Side chain changes in a minibinder against a bacterial YchJ-like protein

The target is a bacterial YchJ-like middle NTF2-like domain-containing protein.

Target sequence: MNCPCGNSQQSYETCCKKFHEGTPPSTAIELMRSRYSAYALKNADYIMDTTHPKSPYFEKKRTRWKHAILMFCNQNTFNQLEILDYGENWVHFKAYVSDFVLNEKSTFEKINQRWFYLKGELSQKATNPG

Starting binder sequence: TKKEKFERAFKLFRRLMRAANSDDKEAYKEARQEFLEALREIAEGDDDDDYYYGYTFVRFFIIFYNRMLKLLQ

This is the structural model for those sequences.
């Protein structure tokens, strides 16, 4: 089964599975790809565990947070991920979700050798669905 | 029901994103109003912290929506 993150046609077993099982991503890109796979596979725990405590998306009430993530995952399909550009702590990408595109620059932070998602900025004007 | 409110909110969210993707300002304005009304209905409902995640759901979309406002100035 191809990994949902689309990385070089790797299977999930050879790409994102290790991250979901506890291996820490080494780069912001690896974290971003593994989180996209987690959304596609409805792995809400991974999303919560890799969200920075200072992120505006961080929710202390874990049960509510988990249900909200699962609702998003159940209501959408995760069709494609396209990386446009990146730096040490940010990734600019297009996520093809259901019938729309999220054009986002996500920012990440490394705490004690582990990467966490911090925030994102959307660029909807640059997106053209054609 | 609460399930129906969430499903409607997601349908309106996707409509809003499609309008943004097409750069159709009038469609975006209409979708925005309906989406915010749907979020308001969820926020004003009787929620239980254990099973009903209306507050967290609305907070998530409000944060996302505010980022879109910066784009549309």
């Amino acid at each position: 089964m191809n990994c949902p993150c689309g990385n070089s046609q790797q299977s999930y077993e050879t790409c994102c599975k290790k991250f979901h099982e506890g291996t820490p991503p080494s780069t912001a890109i690896e974290l971003m790809r593994s989180r996209y796979s987690a959304y596609a596979l409805k792995n809400a725990d991974y999303i919560m565990d890799t969200t920075h405590p200072k992120s505006p998306y961080f929710e202390k009430k874990r049960t509510r947070w988990k249900h909200a993530i699962l609702m998003f995952c159940n209501q959408n399909t995760f069709n494609q991920l396209e990386i446009l550009d990146y730096g040490e702590n940010w990734v600019h990408f297009k996520a093809y979700v259901s019938d729309f595109v999220l054009n986002e620059k996500s920012t990440f932070e490394k705490i004690n050798q582990r990467w966490f998602y911090l925030k994102g900025e959307l660029s909807q004007k640059a997106t053209n669905p054609g | 029901t609460k399930k129906e409110k969430f499903e409607r909110a997601f349908k309106l969210f996707r409509r809003l994103m499609r309008a943004a993707n097409s750069d159709d300002k009038e469609a975006y304005k209409e979708a925005r109003q309906e989406f915010l009304e749907a979020l308001r209905e969820i926020a004003e409902g009787d929620d239980d912290d254990d099973y009903y995640y209306g507050y967290t759901f609305v907070r998530f979309f409000i944060i996302f929506y505010n980022r879109m406002l910066k784009l549309l100035q």

All structures and effects on binding described here are computed predictions, not measurements.

The first variant changes the binder's aspartate 49 to glutamate, tyrosine 53 to leucine and phenylalanine 61 to methionine. Its predicted association with the target is disfavored relative to the starting design. Originally, Asp49 in a binder loop only grazes target Arg64, Tyr53 on helix 3 lies against target Arg64 and His67, and Phe61 on that helix has no lasting contact. The variant cannot be placed reliably on the target, so no single change can be blamed. The starting design remains the current lead.

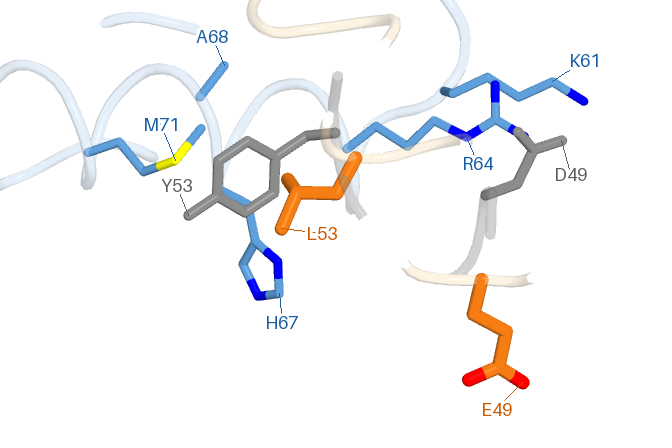
Tyrosine 53 to leucine and aspartate 49 to glutamate near target Arg64 and His67, with old side chains in gray, new ones in orange and target residues in blue. These views use one predicted model apiece and draw its polar contacts as dashes; the discussion ignores those that don't recur across predictions.

Changing phenylalanine 64 to histidine, on helix 3, is predicted to weaken binding. The phenyl ring rests on target Leu102 and Leu122, whereas histidine meets target Tyr57 instead, and binder Arg59 loses its hydrogen bond to the backbone of target Phe58. A smaller, more polar ring is probably a poorer partner for two leucines.

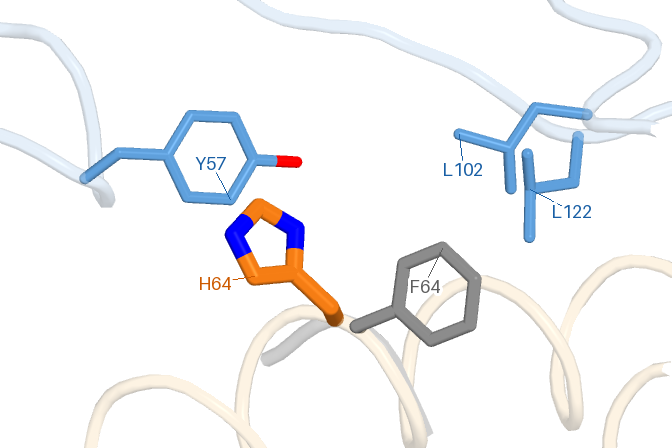
Phenylalanine 64 to histidine, with target Tyr57, Leu102 and Leu122.

Phenylalanine 13 to glutamine, tyrosine 52 to glutamate and tyrosine 53 to leucine together give what is expected to be a far better binder than the current lead. On helix 3, Tyr52 hardly reaches target Arg64, while Glu52 lies against it and forms a salt bridge. Leu53 keeps the tyrosine's contacts with target Arg64 and His67. On helix 1, Gln13 gives up the old ring's contact with target Phe100 and only brushes Phe72.

Elsewhere, binder Glu7 and Phe57 gain contacts with target Gln75 and Ala68, respectively, while binder Phe64 leaves the two target leucines and binder Arg67 stops leaning on target Tyr57. Pairing an acid with the target's arginine is a plausible source of the gain, but none of the three changes is tested alone. This variant becomes the current lead.

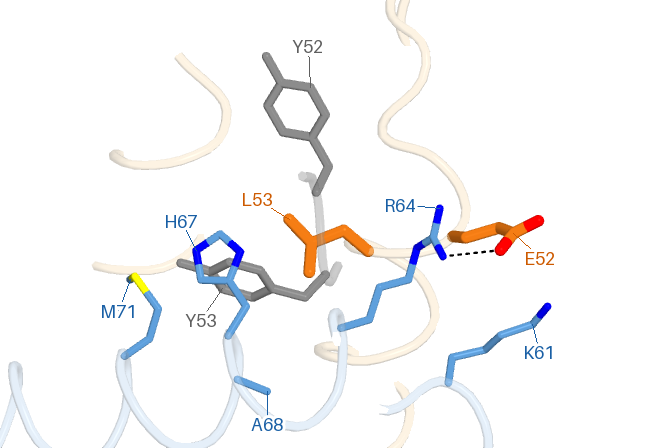
Tyrosine 53 to leucine and tyrosine 52 to glutamate, with target Lys61, Arg64 and His67.

For the binder carrying phenylalanine 64 to methionine, modelled association is strongly disfavored relative to the current lead. Phe64 now has no persistent target contact, and methionine only skims target Leu102 and Leu122, so the contacts do not explain so large a drop. The ring may help support the binder's own fold.

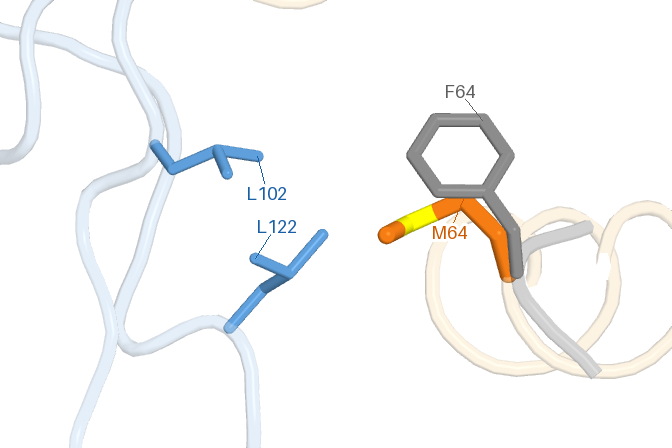
Phenylalanine 64 to methionine, with target Leu102 and Leu122.

On helix 1, phenylalanine 6 to asparagine is computed to weaken binding. The ring sits against target Met71, which asparagine scarcely reaches. Binder Phe60 also trades target Trp65 and Ala68 for Phe72. Methionine pairs well with aromatic rings, and a short polar amide probably cannot cover it in the same way.

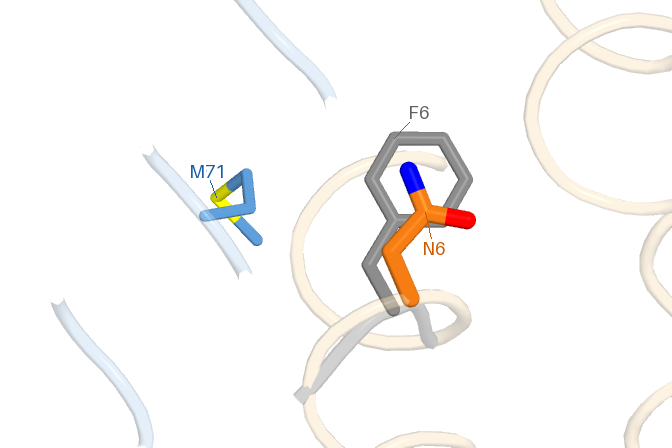
Phenylalanine 6 to asparagine, with target Met71.

Glutamate 7 to histidine, also on helix 1, is predicted to make a far poorer binder than the current lead. Glutamate rests against target Gln75, and histidine forms a hydrogen bond to it, while binder Arg67 settles back against target Tyr57. These contacts do not account for the loss, and they show that a new hydrogen bond need not improve a design.

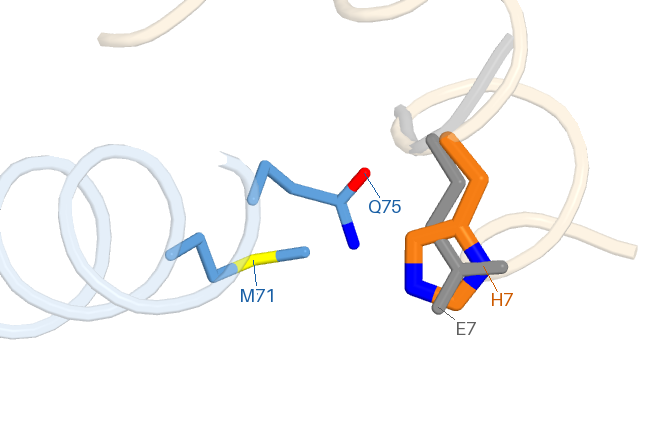
Glutamate 7 to histidine, with target Met71 and Gln75.

With glutamate 7 to leucine and leucine 53 to aspartate, predicted association is strongly disfavored relative to the current lead. Leu7 keeps the contact with target Gln75 and adds Met71. Asp53 forms a salt bridge with target Arg64 but lacks the leucine's contact with His67. Binder Phe60 exchanges target Tyr57 and Trp65 for Phe72, and binder Ile63 leaves target Pro56. Lost nonpolar contact along helix 3 may outweigh the extra charge pair, although removing Glu7 could matter as much, given the previous variant.

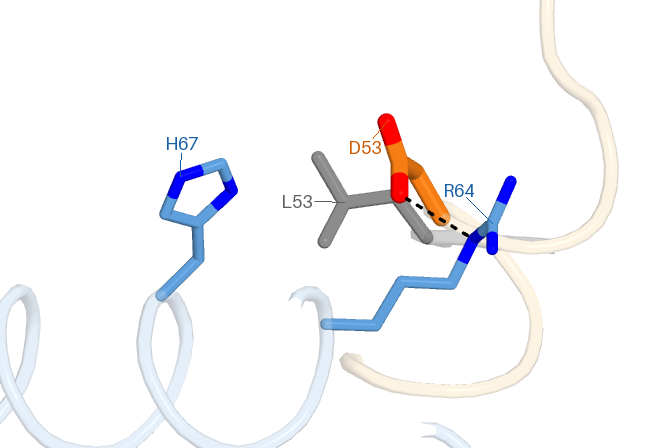
Leucine 53 to aspartate, with target Arg64 and His67.

In the calculations, phenylalanine 60 to tryptophan on helix 3 is predicted to weaken binding. Both rings touch target Tyr57, Trp65 and Ala68, and tryptophan also reaches Ile69. Binder Thr56 picks up target Glu59, but binder Leu53 comes away from target Arg64. The larger ring may nudge the helix out of a position that suits its neighbors.

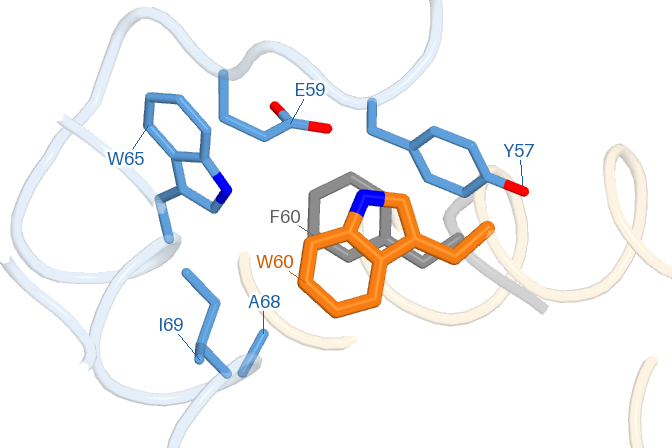
Phenylalanine 60 to tryptophan, with target Tyr57, Trp65, Ala68 and Ile69.

Asparagine 21 to leucine, on helix 1, is expected to give a much poorer binder than the current lead. Asn21 hydrogen bonds to the backbone of Val101 in a target strand, and with leucine no dependable bound arrangement emerges. Leucine is similar in size but its side chain cannot hydrogen bond, which suggests that this link helps locate the helix.

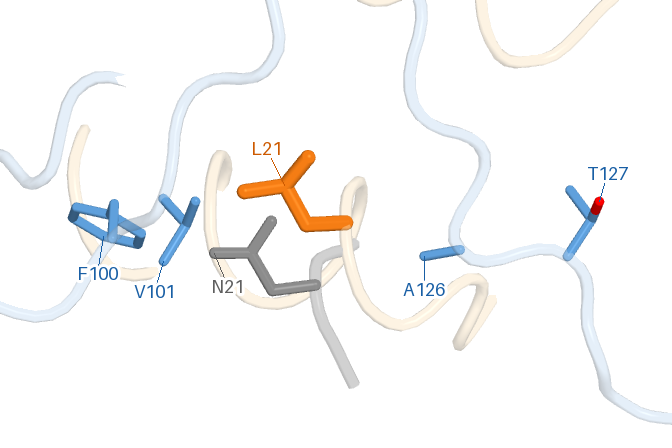
Asparagine 21 to leucine, with target Phe100, Val101, Ala126 and Thr127.

For the binder with arginine 67 to tyrosine on helix 3, computed association is heavily disfavored relative to the current lead. The arginine makes a salt bridge with target Glu104, hydrogen bonds to target Tyr57 and the Gly120 backbone, and touches target Leu122. Tyrosine merely lies against target Glu104 and Glu121. The likely cost is the loss of a charged group able to serve several polar partners at once.

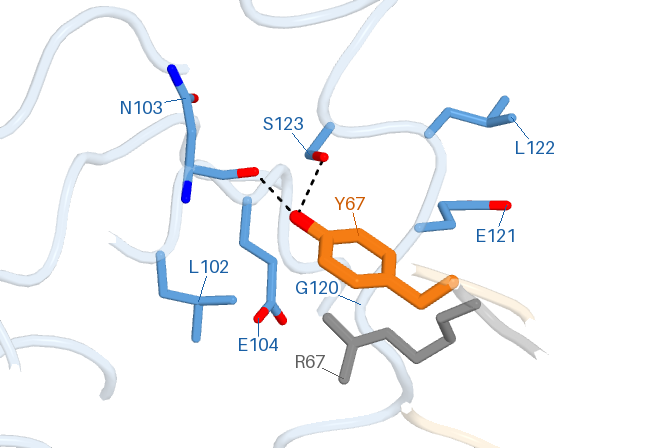
Arginine 67 to tyrosine, with target Glu104, Gly120, Glu121 and Leu122.

Combining glutamate 7 to leucine, glutamate 52 to tyrosine and arginine 59 to histidine is predicted to weaken binding greatly. In the current lead, Glu7 touches target Gln75 and Glu52 pairs with target Arg64. Arg59, on helix 3, pairs with target Glu59 and hydrogen bonds to the backbone of target Pro56 and Phe58. The variant's position on the target is uncertain. Removing both salt bridges is a reasonable explanation, but the three effects cannot be separated.

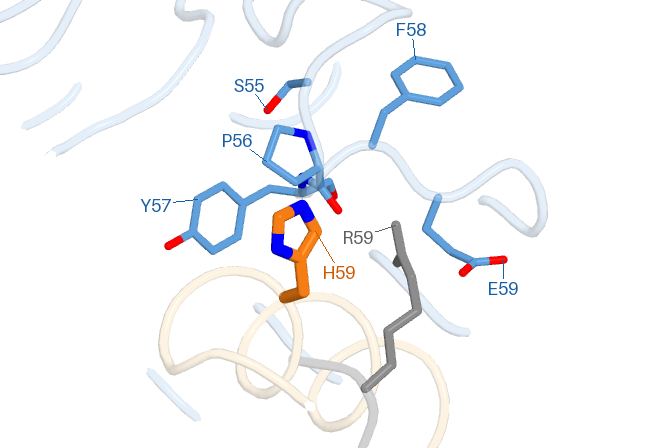
Arginine 59 to histidine, with the variant overlaid on the earlier design's pose beside target Pro56, Phe58 and Glu59.

Phenylalanine 10 to leucine, glutamate 52 to isoleucine and leucine 71 to valine yield a far poorer predicted binder than the current lead. Phe10 on helix 1 normally nestles among target Met71, Phe72 and Gln75, Glu52 pairs with target Arg64, and Leu71 on helix 3 lies along target Leu122, Ser123 and Gln124. The new complex is too uncertain to read contacts from. The missing ring and the missing charge are both suspects, though neither is isolated.

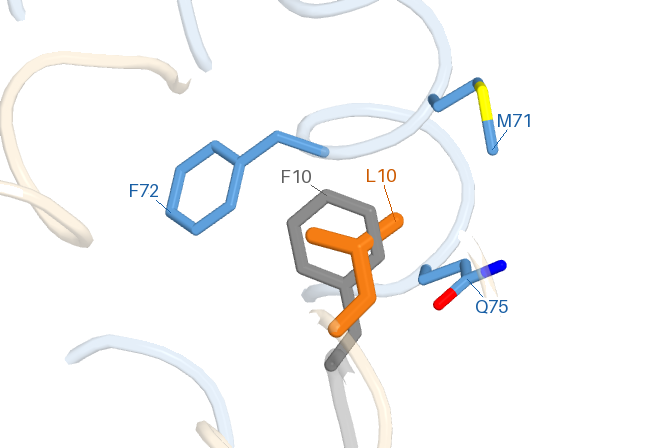
Phenylalanine 10 to leucine, with target Met71, Phe72 and Gln75.

With arginine 14 to tyrosine and isoleucine 63 to valine, modelled association is far less favorable than for the current lead. Arg14 on helix 1 hydrogen bonds to the backbone of target Gln75 and lies against target Phe100, while Ile63 on helix 3 covers target Pro56 and Tyr57. The variant finds no convincing placement. Tyrosine may be unable to reproduce the arginine's bond, and valine offers less nonpolar surface, so either could contribute.

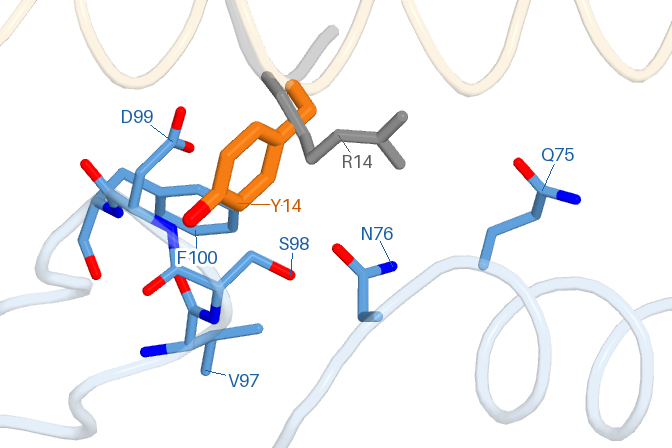
Arginine 14 to tyrosine, with the variant overlaid on the earlier design's pose beside target Gln75, Asp99 and Phe100.

Arginine 14 to leucine alone is computed to weaken binding sharply. Again the binder cannot be placed with confidence, and this time one change is responsible. Leucine could in principle meet target Phe100, but it cannot donate a side chain hydrogen bond to the target Gln75 backbone. Both replacements at this position fit a need for arginine's reach and charged tip.

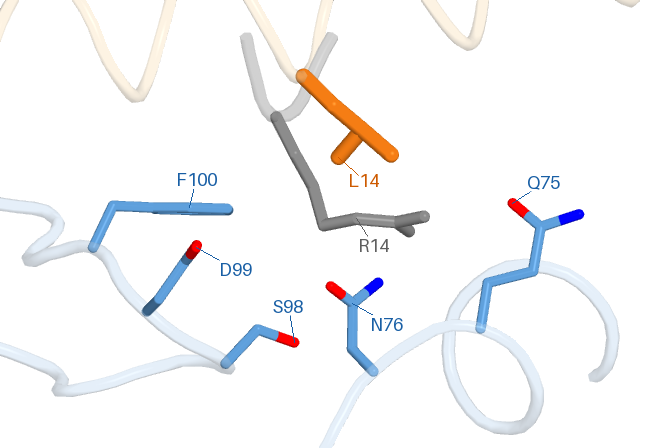
Arginine 14 to leucine, with target Gln75, Asp99 and Phe100.

Asparagine 21 to glutamine is expected to make a poorer binder than the current lead. The hydrogen bond to the backbone of target Val101 disappears, and glutamine only grazes target Pro129. Taken with the leucine variant, this suggests that the site needs both an amide and a side chain of asparagine's length.

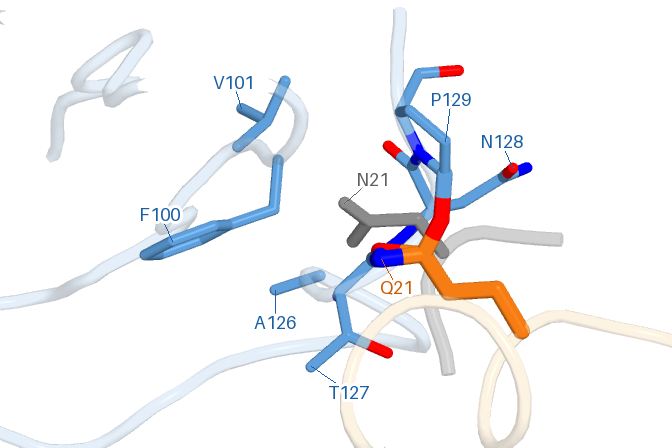
Asparagine 21 to glutamine, with target Val101, Thr127 and Pro129.

For the binder carrying leucine 71 to alanine, predicted association is favored over the current lead. Near the end of helix 3, leucine touches target Leu122, Ser123 and Gln124, whereas alanine touches only Leu122. A small side chain may let the helix sit more comfortably against this strand, although the contacts alone do not explain the gain. The earlier valine here came with two other changes, so it says little about size. Ala71 is carried forward in the new current lead.

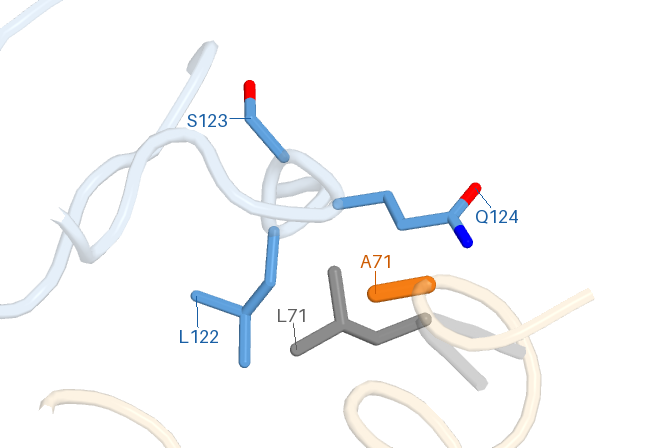
Leucine 71 to alanine, with target Leu122, Ser123 and Gln124.

Arginine 14 to leucine together with glutamine 73 to methionine is predicted to weaken binding severely. Gln73, at the binder's tail, has only a glancing contact with target Gln124, while Arg14 still engages the target's Gln75 backbone and Phe100. No trustworthy complex results. Since Leu14 alone already has this effect in the preceding lead, it is the probable cause.

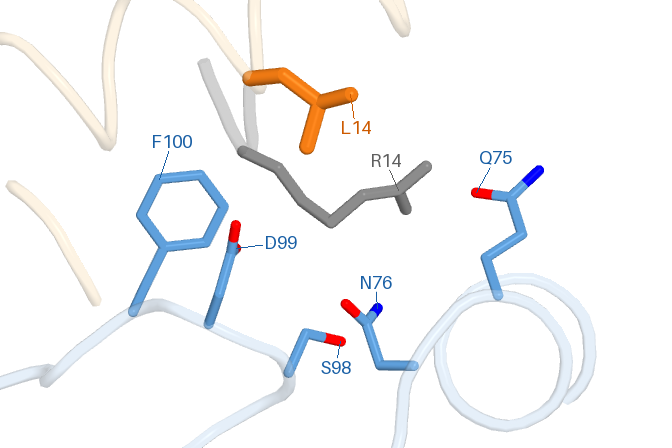
Arginine 14 to leucine, with target Gln75, Asn76 and Phe100.

Glutamate 41 to lysine, on helix 2, is modelled as a poorer binder than the current lead. Neither side chain keeps in contact with the target, and the only contact gained is between binder Ala71 and target Ser123. That leaves the result unexplained, though reversing a charge could affect the binder's fold or its longer-range electrostatics.

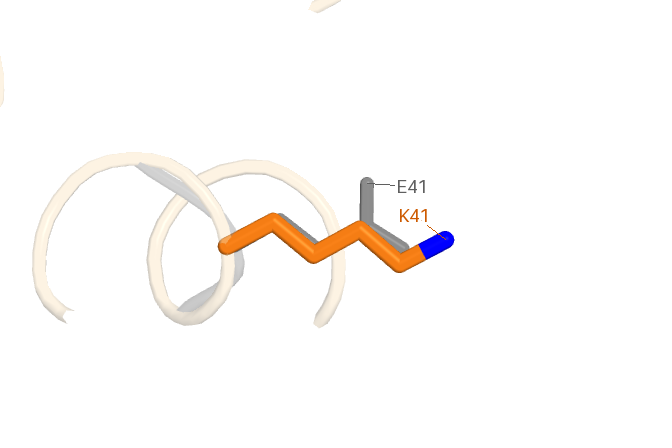
Glutamate 41 to lysine, with no target residue near enough to be drawn.

With alanine 20 to leucine and tyrosine 55 to glutamate, computed association is favored over the current lead. On helix 1, Ala20 has no regular partner, but leucine reaches target Gln124. Position 55 on helix 3 makes no steady target contact before or after. Binder Phe64 regains target Leu102 and Leu122, while binder Thr56 loses a hydrogen bond to target Arg64. Better packing around Leu20 and Phe64 may explain the gain, but Glu55 could also help indirectly. Both changes are kept.

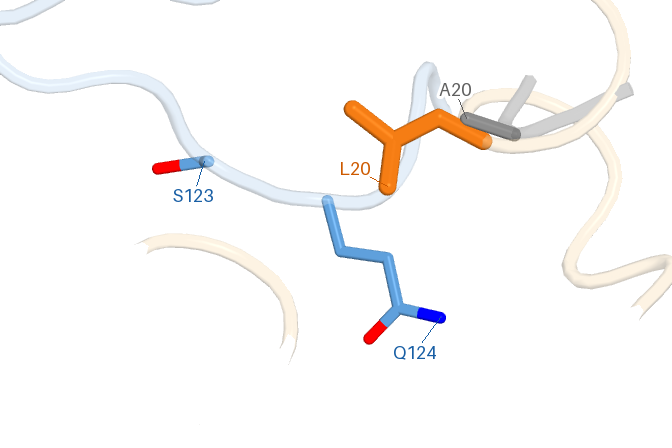
Alanine 20 to leucine, with target Ser123 and Gln124.

That variant is the best design overall and is predicted to bind far better than the start, with a confidently modelled interface. It carries phenylalanine 13 to glutamine, alanine 20 to leucine, tyrosine 52 to glutamate, tyrosine 53 to leucine, tyrosine 55 to glutamate and leucine 71 to alanine.

Final binder sequence: TKKEKFERAFKLQRRLMRALNSDDKEAYKEARQEFLEALREIAEGDDDDDYELGETFVRFFIIFYNRMLKALQ

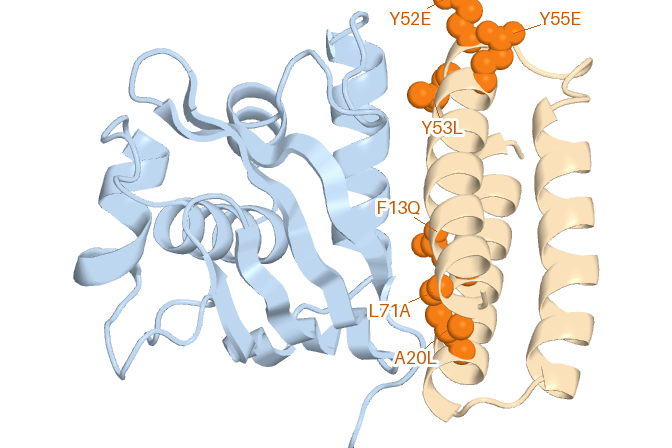
The whole final complex, with the target in pale blue, the binder in pale orange and side chains that differ from the start as orange spheres.

Against this target, the predictions favor a nonpolar face on helices 1 and 3, supported by well-placed polar side chains. On helix 1, that means phenylalanines at 6 and probably 10 over the target's Met71 region, glutamate at 7 beside target Gln75, and arginine at 14 and asparagine at 21 to bond with the target backbone. In the final model, binder Met17 also covers target Phe100 and Leu102, and binder Arg18 and Asp23 pair with target Asp99 and Lys125, though these three positions are untested.

On helix 3, the predictions favor phenylalanine at 60 and 64, arginine at 67 facing target Glu104, and a small alanine at 71. Evidence from combined changes also supports an acid at 52 and leucine at 53 around target Arg64, arginine at 59 facing target Glu59, and, back on helix 1, leucine at 20 against target Gln124.

The predictions disfavor removing the side chains that bond to the target backbone, lengthening the amide at 21, enlarging the ring at 60 and putting small polar residues in place of the phenylalanines at 6 and 64. They also argue against choosing a change just because it adds a contact, or treating binder residues such as Glu41 as free to vary because they do not touch the target.